Designing a nanobody against a DUF2249 protein

The surface this nanobody covered was a patch of helices with a proline-rich loop at its edge, on a DUF2249 domain-containing protein from Oceanospirillales. It mixed greasy side chains, including a tryptophan, with a few charged ones.

The target sequence: MAAIELDLSELEPPQPWEQVVEQLPRLNQGDWLQLWHHRDPIPLWGLLDRLQLQYRCLARETLSPALAATLGNPPSRARYWVLVWNPADPVVAEQCLALLSR

The starting nanobody: QVQLQESGGGLVQAGDSLRLSCTTSGSALFLYSMGWFRQAPGEEREFGASIDTDGNTDYADSVKGRFTISRDNAKNTVYLQMNSLKAEDTAVYYCAAAIPGYSLSLGEVHYWGQGTQVTVSS

Structure prediction before any mutation:
Amino acid sequence: MAAIELDLSELEPPQPWEQVVEQLPRLNQGDWLQLWHHRDPIPLWGLLDRLQLQYRCLARETLSPALAATLGNPPSRARYWVLVWNPADPVVAEQCLALLSR
Amino acid sequence: QVQLQESGGGLVQAGDSLRLSCTTSGSALFLYSMGWFRQAPGEEREFGASIDTDGNTDYADSVKGRFTISRDNAKNTVYLQMNSLKAEDTAVYYCAAAIPGYSLSLGEVHYWGQGTQVTVSS
Repeated sequence: MAAIELDLSELEPPQPWEQVVEQLPRLNQGDWLQLWHHRDPIPLWGLLDRLQLQYRCLARETLSPALAATLGNPPSRARYWVLVWNPADPVVAEQCLALLSR
Repeated sequence: QVQLQESGGGLVQAGDSLRLSCTTSGSALFLYSMGWFRQAPGEEREFGASIDTDGNTDYADSVKGRFTISRDNAKNTVYLQMNSLKAEDTAVYYCAAAIPGYSLSLGEVHYWGQGTQVTVSS
């Protein structure tokens, strides 16, 4: 059970999509996904909905001080942070919701 | 990364039917809008047919009523059923895919197959 961390902030389509899709099987194995992006990754939402995954997308400037401290130094071009998890895994879901409450 | 492989092309007579197949590998078909383009010698690649992730279809006017696109997500395969073929349907047919949020227009396709030749003789 671990965070999958992706920095997509220097990538252009379809590369961000490809990197996310590559990691999705691990979300059924007790892992969750955290990513940085330079754009609102609108193409991802339909995919995640179809796969019955949950997610939150936060603009970098809206991160609480506590959450920002937990995440460390964001990549220089990152504008968004995204958290993705499998809600059918209650241990992972509890951890992701706790992270978001900071 | 998605890889697309066409099959089913060949030489046929005018009036015949032909079914093209396109299989995906490296990723699941249901994730993508899929389409078929074609390119006759000396011409630009042109839109033929598309089917989105919800199953909605679209066709170029030149093929509407004669061609039918379909998808079988369980088999990772898209089909193009071509009926009442004409000499002007002679072209290389390309399978195409786009991620969500992008149209199946020539400049927005993200993945292409290698193409399969269809030749319609009179």

All structures and outcomes here were computed by prediction, and none was measured. Residues are numbered sequentially along each chain, without an antibody numbering scheme.

At the start, the binder's CDR1 loop lay against the target's Trp17, Val21 and Leu47, while CDR3 covered Pro13, Pro14, Trp17 and Glu18. Each variant made two swaps in the best design so far and was compared with it.

The first variant was Phe30Ile/Tyr111Ile. The binder's Phe30 had grazed the target's Arg50, while Tyr111 had packed on Pro14 and Glu18 and hydrogen-bonded to the latter. Computed binding was much weaker, and no reliable pose emerged. Isoleucine has neither a flat ring to lay on proline nor a hydroxyl to offer glutamate, which may explain part of the loss.

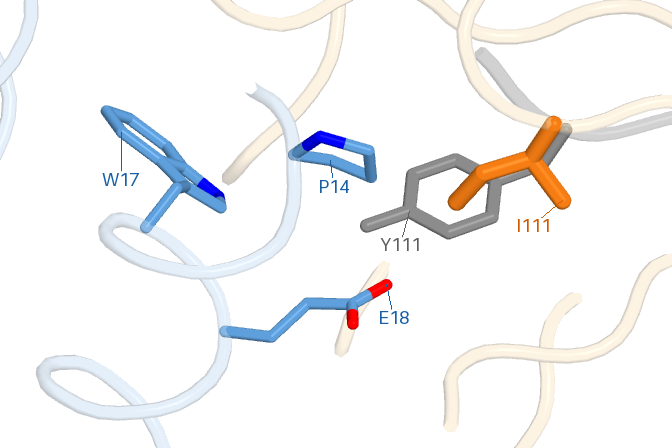
Tyr111Ile beside the target's Pro14, Trp17 and Glu18, with the old side chain gray, the new one orange and target residues blue. Each close-up shows one of several predicted models, with close polar atoms joined by dashes; the discussion ignores those that don't recur across predictions.

Thr53His/Tyr102Arg changed a CDR2 threonine that had brushed the target's Arg50 and a CDR3 tyrosine that had rested on Pro13. This binder was a far weaker predicted hit, with no dependable placement. Aromatic rings stack well on proline, and a flexible, charged arginine was probably a poor substitute.

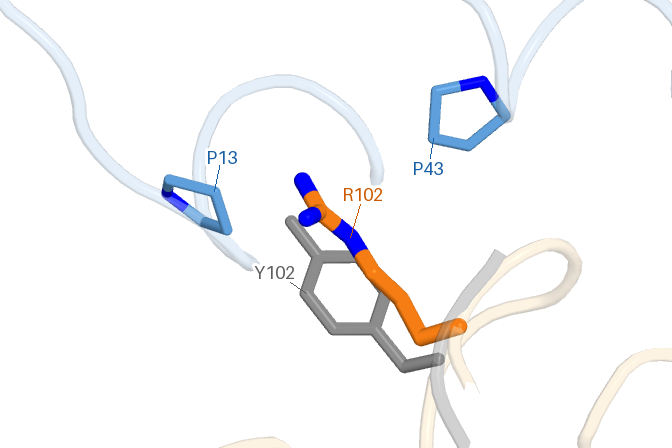
Tyr102Arg with the target's Pro13 and Pro43.

In Ile99Leu/His110Asp, the original isoleucine had packed on the target's Pro14 and Trp17, and the histidine on Pro14. The predicted verdict was a large loss, and the binder's position became uncertain. Leucine branches farther from the backbone than isoleucine, and aspartate put a charge where a ring had been, so either could have spoiled the fit.

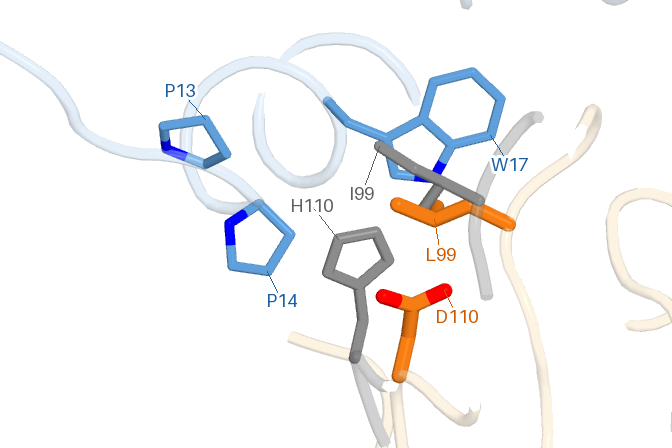
Ile99Leu/His110Asp near the target's Pro13, Pro14 and Trp17.

Thr53Asp/Ile99Leu again replaced the isoleucine on the target's Pro14 and Trp17, along with the threonine at the edge of Arg50. After these swaps, expected affinity fell far below the starting design's. Aspartate can pair with arginine, but no trustworthy pose showed such a pairing, and any benefit was evidently too small.

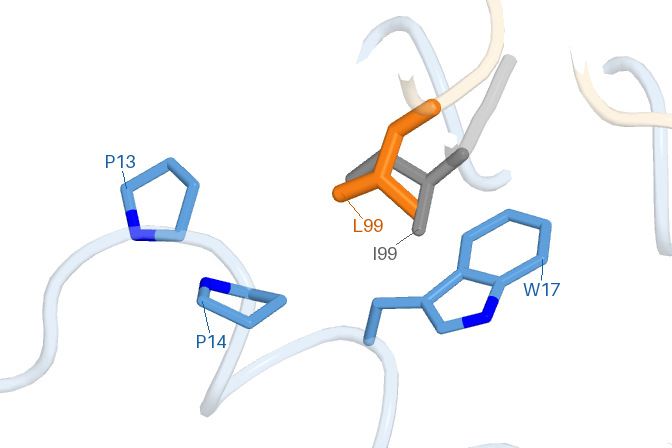
Ile99Leu with the target's Pro13, Pro14 and Trp17.

Tyr102Leu/His110Trp altered the two binder rings that had sat on the target's Pro13 and Pro14, respectively. The calculation gave much weaker binding and no settled pose. Both replacements were hydrophobic, which suggested that the prolines needed a particular shape as well: leucine is not flat, and tryptophan may have been too bulky.

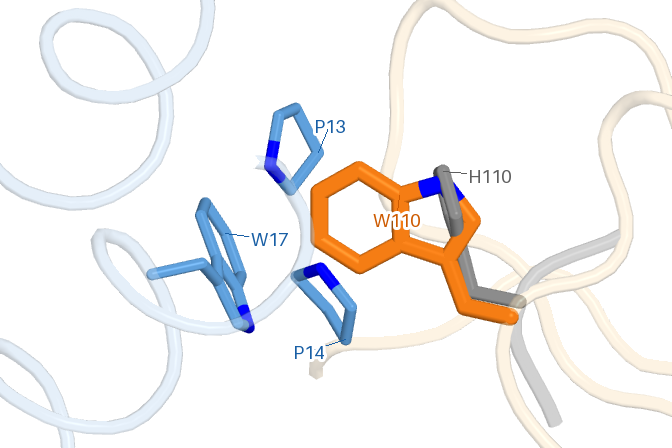
His110Trp beside the target's Pro13, Pro14 and Trp17.

Ser27Arg/Pro100His replaced a serine that had just reached the target's Val21 and a proline that had packed on Trp17. The result was a weaker predicted hit, though by less than the earlier variants, and it too lacked a reliable pose. Proline both stiffens a loop and fits neatly against tryptophan, and histidine may have given up those advantages.

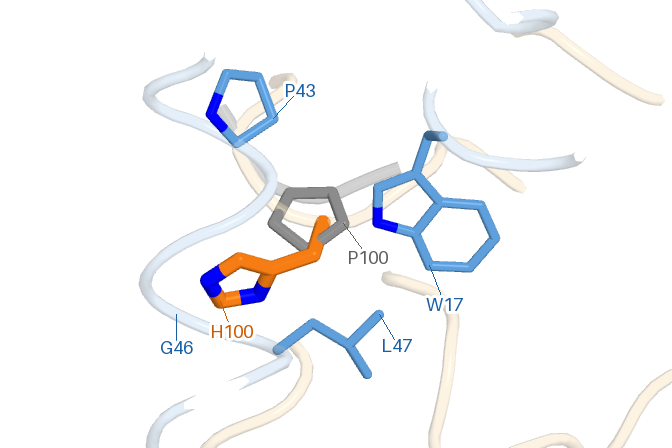
Pro100His among the target's Trp17, Pro43, Gly46 and Leu47.

Phe30Leu/Leu31Lys changed neighbors in CDR1. Phe30 had skimmed the target's Arg50, and Leu31 had nestled among Trp17, Val21 and Leu47. The prediction was a heavy loss, with no convincing complex. Lysine would have brought a positive charge into a greasy patch near an arginine, a plausible cost, although its effect could not be separated from that of losing the phenylalanine.

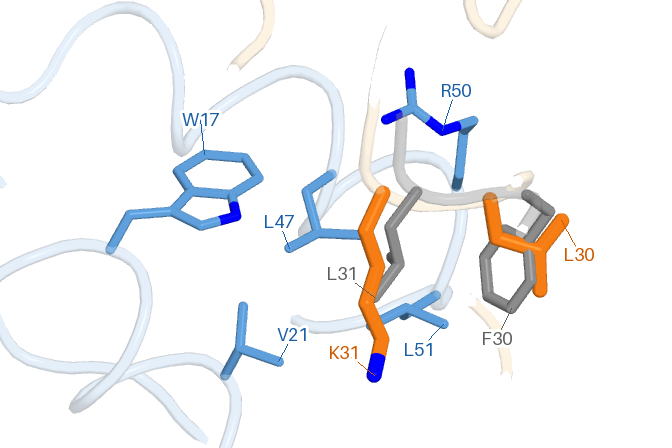
Phe30Leu/Leu31Lys with the target's Trp17, Val21, Leu47, Arg50 and Leu51.

Thr53Ser/Ile99Leu trimmed a methyl group from the residue grazing the target's Arg50 and reshaped the one on Pro14 and Trp17. Modelled affinity dropped sharply, and the pose was again unresolved. Leucine at binder position 99 had now fared badly with three different partners, making it the likely culprit, though it was never tested alone.

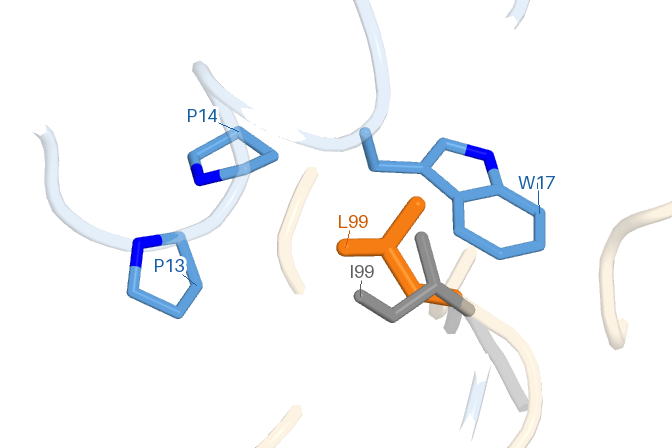
Ile99Leu facing the target's Pro13, Pro14 and Trp17.

Thr53Tyr/Tyr111Lys enlarged the threonine beside the target's Arg50 and replaced the tyrosine that had held Pro14 and Glu18. Computed binding was far weaker, with no pose firm enough to interpret. Lysine could in principle form a salt bridge with glutamate, but it would lack the ring that had covered the proline.

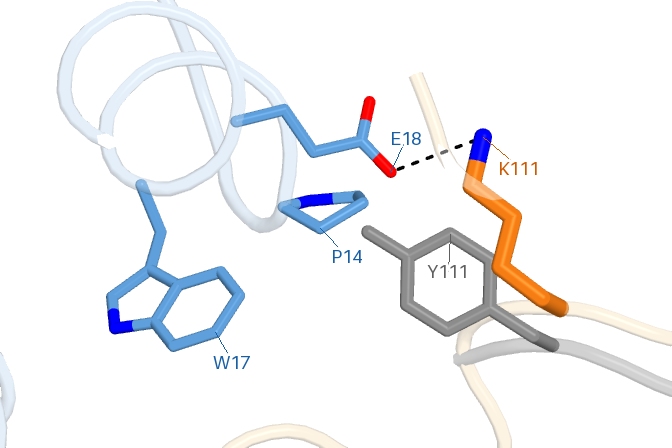
Tyr111Lys near the target's Pro14, Trp17 and Glu18.

Leu31Ile/Tyr111Asn changed the leucine lying on the target's Trp17, Val21 and Leu47, together with the tyrosine on Pro14 and Glu18. This binder was a much weaker predicted hit and could not be placed reliably. Asparagine can donate a hydrogen bond but is far shorter than tyrosine. Every variant without the binder's Tyr111 had fallen steeply, hinting that its ring and hydroxyl worked together.

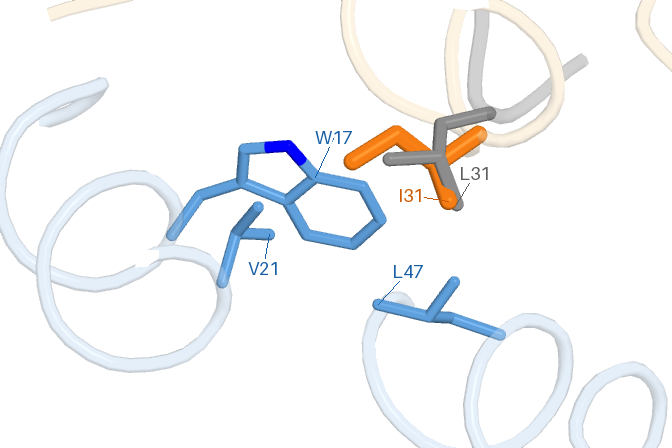
Leu31Ile with the target's Trp17, Val21 and Leu47.

Ala28Phe/Thr53Ser changed an alanine with no steady target contact and the threonine that had brushed the target's Arg50. The predicted verdict was a gain, and this became the best design so far, carrying both swaps forward.

The binder's new Phe28 packed on the target's Val21, Leu24, Leu47 and Leu51, and Leu31 now leaned on Arg50 as well as Leu47. Ser53 made no steady contact. The likeliest explanation was that the large ring filled a hydrophobic hollow that alanine could not reach, though the serine may have contributed indirectly.

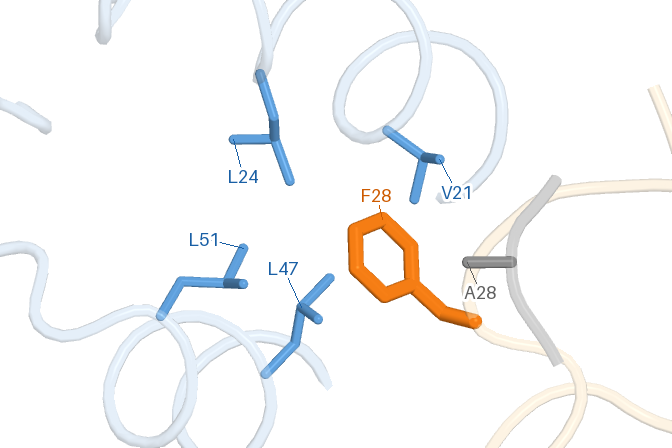
Ala28Phe among the target's Val21, Leu24, Leu47 and Leu51.

Phe28Asn/Ile99Pro replaced that phenylalanine on the target's Val21, Leu24, Leu47 and Leu51, plus the isoleucine on Pro14 and Trp17. Expected affinity fell far below that of the best design so far, and no dependable pose remained. A small polar amide is ill suited to a group of leucines, and proline may have bent CDR3 out of shape.

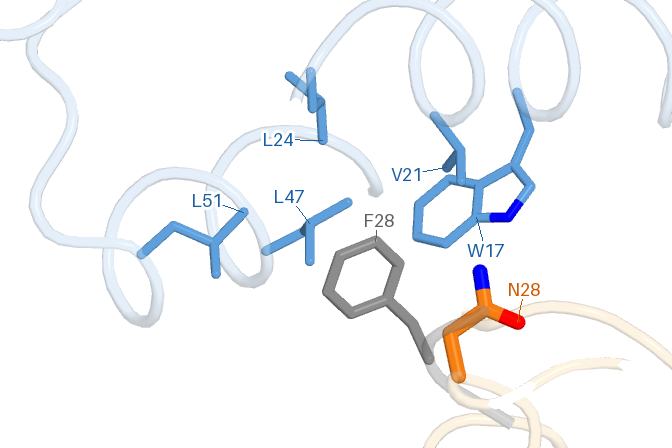
Phe28Asn, laid onto the earlier design's pose, with the target's Trp17, Val21, Leu24, Leu47 and Leu51.

In Ile99Asn/His110Asn, the isoleucine had packed on the target's Pro14 and Trp17, and the histidine by now touched both Pro13 and Pro14. The computed outcome was much weaker binding with an uncertain pose. Proline side chains offer an amide no hydrogen-bonding partner, so the swaps probably surrendered packing for little return.

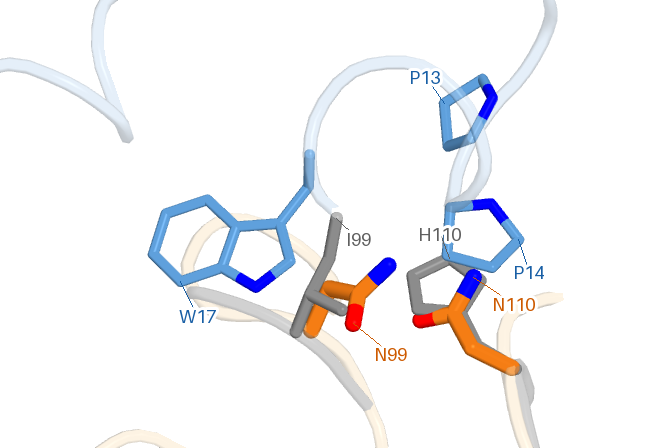
Ile99Asn/His110Asn, overlaid on the earlier design's pose, with the target's Pro13, Pro14 and Trp17.

Leu31Thr/Tyr102Asp changed the leucine resting on the target's Leu47 and Arg50 and the tyrosine on Pro13. This made a weaker predicted hit. The binder's Thr31 only grazed the target's Trp17 and Leu47, and Asp102 scarcely reached Pro13. Both replacements were shorter and more polar, and they appeared to leave nonpolar surface poorly covered.

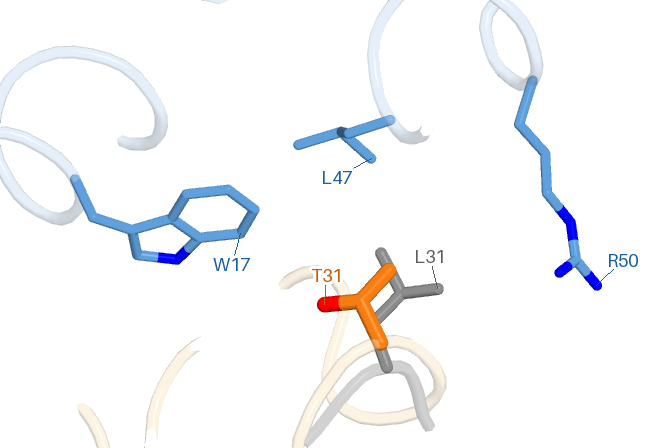
Leu31Thr beside the target's Trp17, Leu47 and Arg50.

Leu31Ile/Ser105Arg changed the same leucine on the target's Leu47 and Arg50, along with a CDR3 serine that had no steady contact. The prediction came out as a gain, and the variant became the best design so far, with both swaps kept.

The binder's Ile31 packed on the target's Trp17 as well as Leu47 and Arg50. Phe30 picked up Leu47, while His110 let go of Pro13. Arg105 found no steady partner, so the contacts pointed toward a better CDR1 fit without ruling out a role for the arginine. Leu31Ile had earlier appeared in a losing variant, but that one lacked both Tyr111 and Phe28.

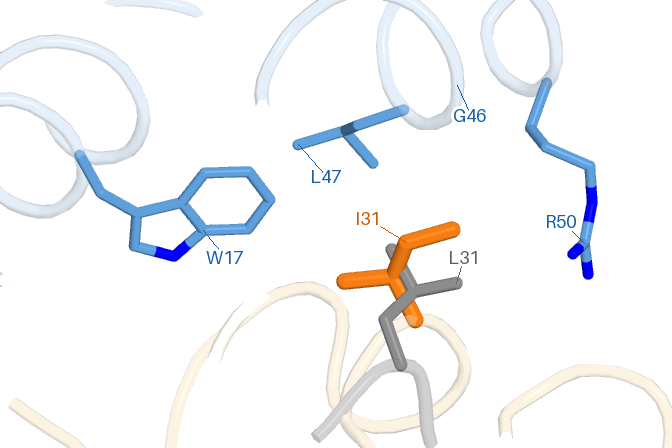
Leu31Ile with the target's Trp17, Gly46, Leu47 and Arg50.

Phe28Pro/Ile31Leu replaced the ring on the target's Val21, Leu24, Leu47 and Leu51 and reverted the isoleucine on Trp17, Leu47 and Arg50. Modelled affinity fell steeply. The binder's Pro28 made no steady contact, Leu31 returned to the target's Trp17, Val21 and Leu47, and Phe30 lost Leu47. A new contact between the binder's Gln1 and the target's Glu18 did not compensate. Since leucine at 31 had served in earlier best designs, emptying the hollow was probably the larger cost.

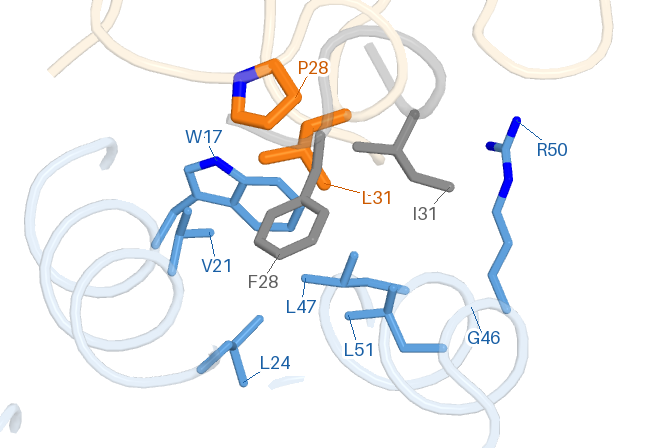
Phe28Pro/Ile31Leu with the target's Trp17, Val21, Leu24, Leu47, Arg50 and Leu51.

Tyr32Val/Ser53Tyr changed a tyrosine that had both packed on and hydrogen-bonded to the target's Trp17, and a serine now just brushing Arg50. Computed binding was much weaker. The binder's Tyr53 did pack on the target's Arg50, but Val32 had no steady contact and Phe30 slipped off Leu47. Added packing at the rim apparently could not repay a lost hold on the central tryptophan.

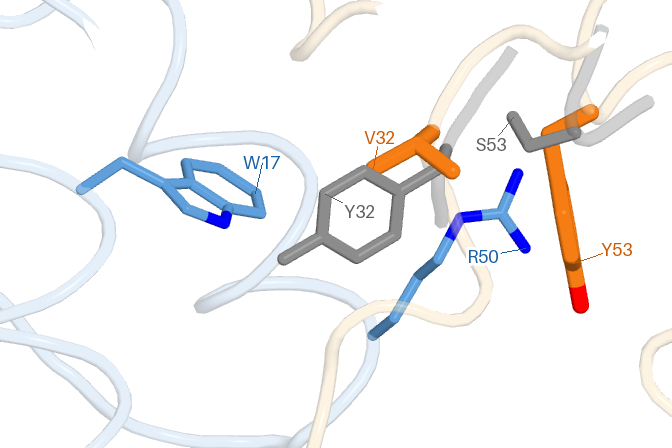
Tyr32Val/Ser53Tyr near the target's Trp17 and Arg50.

Ser27Thr/Phe30Met altered the serine skimming the target's Val21 and the phenylalanine packed on Leu47 and Arg50. This binder was a far weaker predicted hit. Its Thr27 still only brushed the target's Val21, while Met30 lost Leu47 and hardly touched Arg50. A flat ring can lie along an arginine while covering a leucine, and flexible methionine seemed unable to do the same.

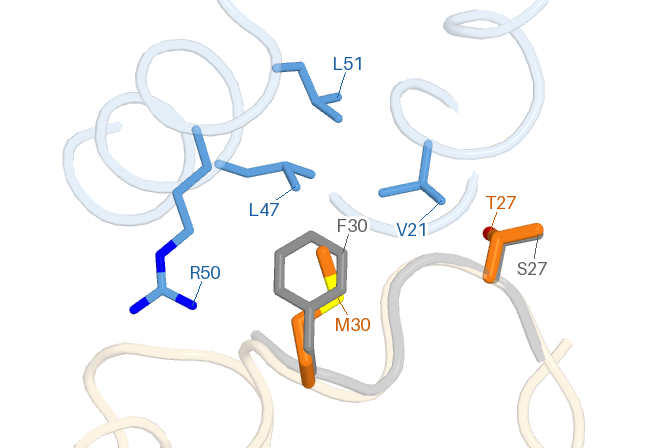
Ser27Thr/Phe30Met with the target's Val21, Leu47, Arg50 and Leu51.

The best design overall was therefore the starting nanobody with Ala28Phe/Leu31Ile/Thr53Ser/Ser105Arg. It was predicted to bind far better than the start, with a confidently modelled interface.

Its sequence: QVQLQESGGGLVQAGDSLRLSCTTSGSFLFIYSMGWFRQAPGEEREFGASIDSDGNTDYADSVKGRFTISRDNAKNTVYLQMNSLKAEDTAVYYCAAAIPGYSLRLGEVHYWGQGTQVTVSS

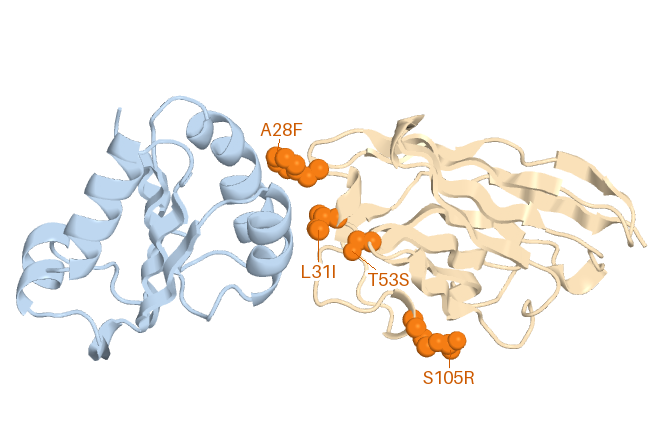
The whole final complex, with the target pale blue, the binder pale orange and the side chains that differ from the start as orange spheres.

On the target's helices, the predictions favored broad hydrophobic packing from CDR1. That meant a large ring at binder position 28 against the target's Val21, Leu24, Leu47 and Leu51, phenylalanine at 30 across Leu47 and Arg50, and a branched nonpolar residue at 31, isoleucine in the best design. The target's Trp17 was the hub, met by the binder's Ile31, Ile99, Pro100 and hydrogen-bonding Tyr32, with Pro100 also reaching the target's Pro43.

Along the target's proline loop, the predictions favored rings: the binder's Tyr102 on Pro13, and His110 and Tyr111 on Pro14, with Tyr111 also hydrogen-bonding to Glu18. Binder positions 53 and 105 made little or no direct contact in the best design. Because swaps always came in pairs, each preference remained an inference. The pattern argued against putting charged or small polar side chains on the greasy patches, giving up the aromatic rings, or assuming that a similar residue, such as leucine for Ile99, would fit equally well.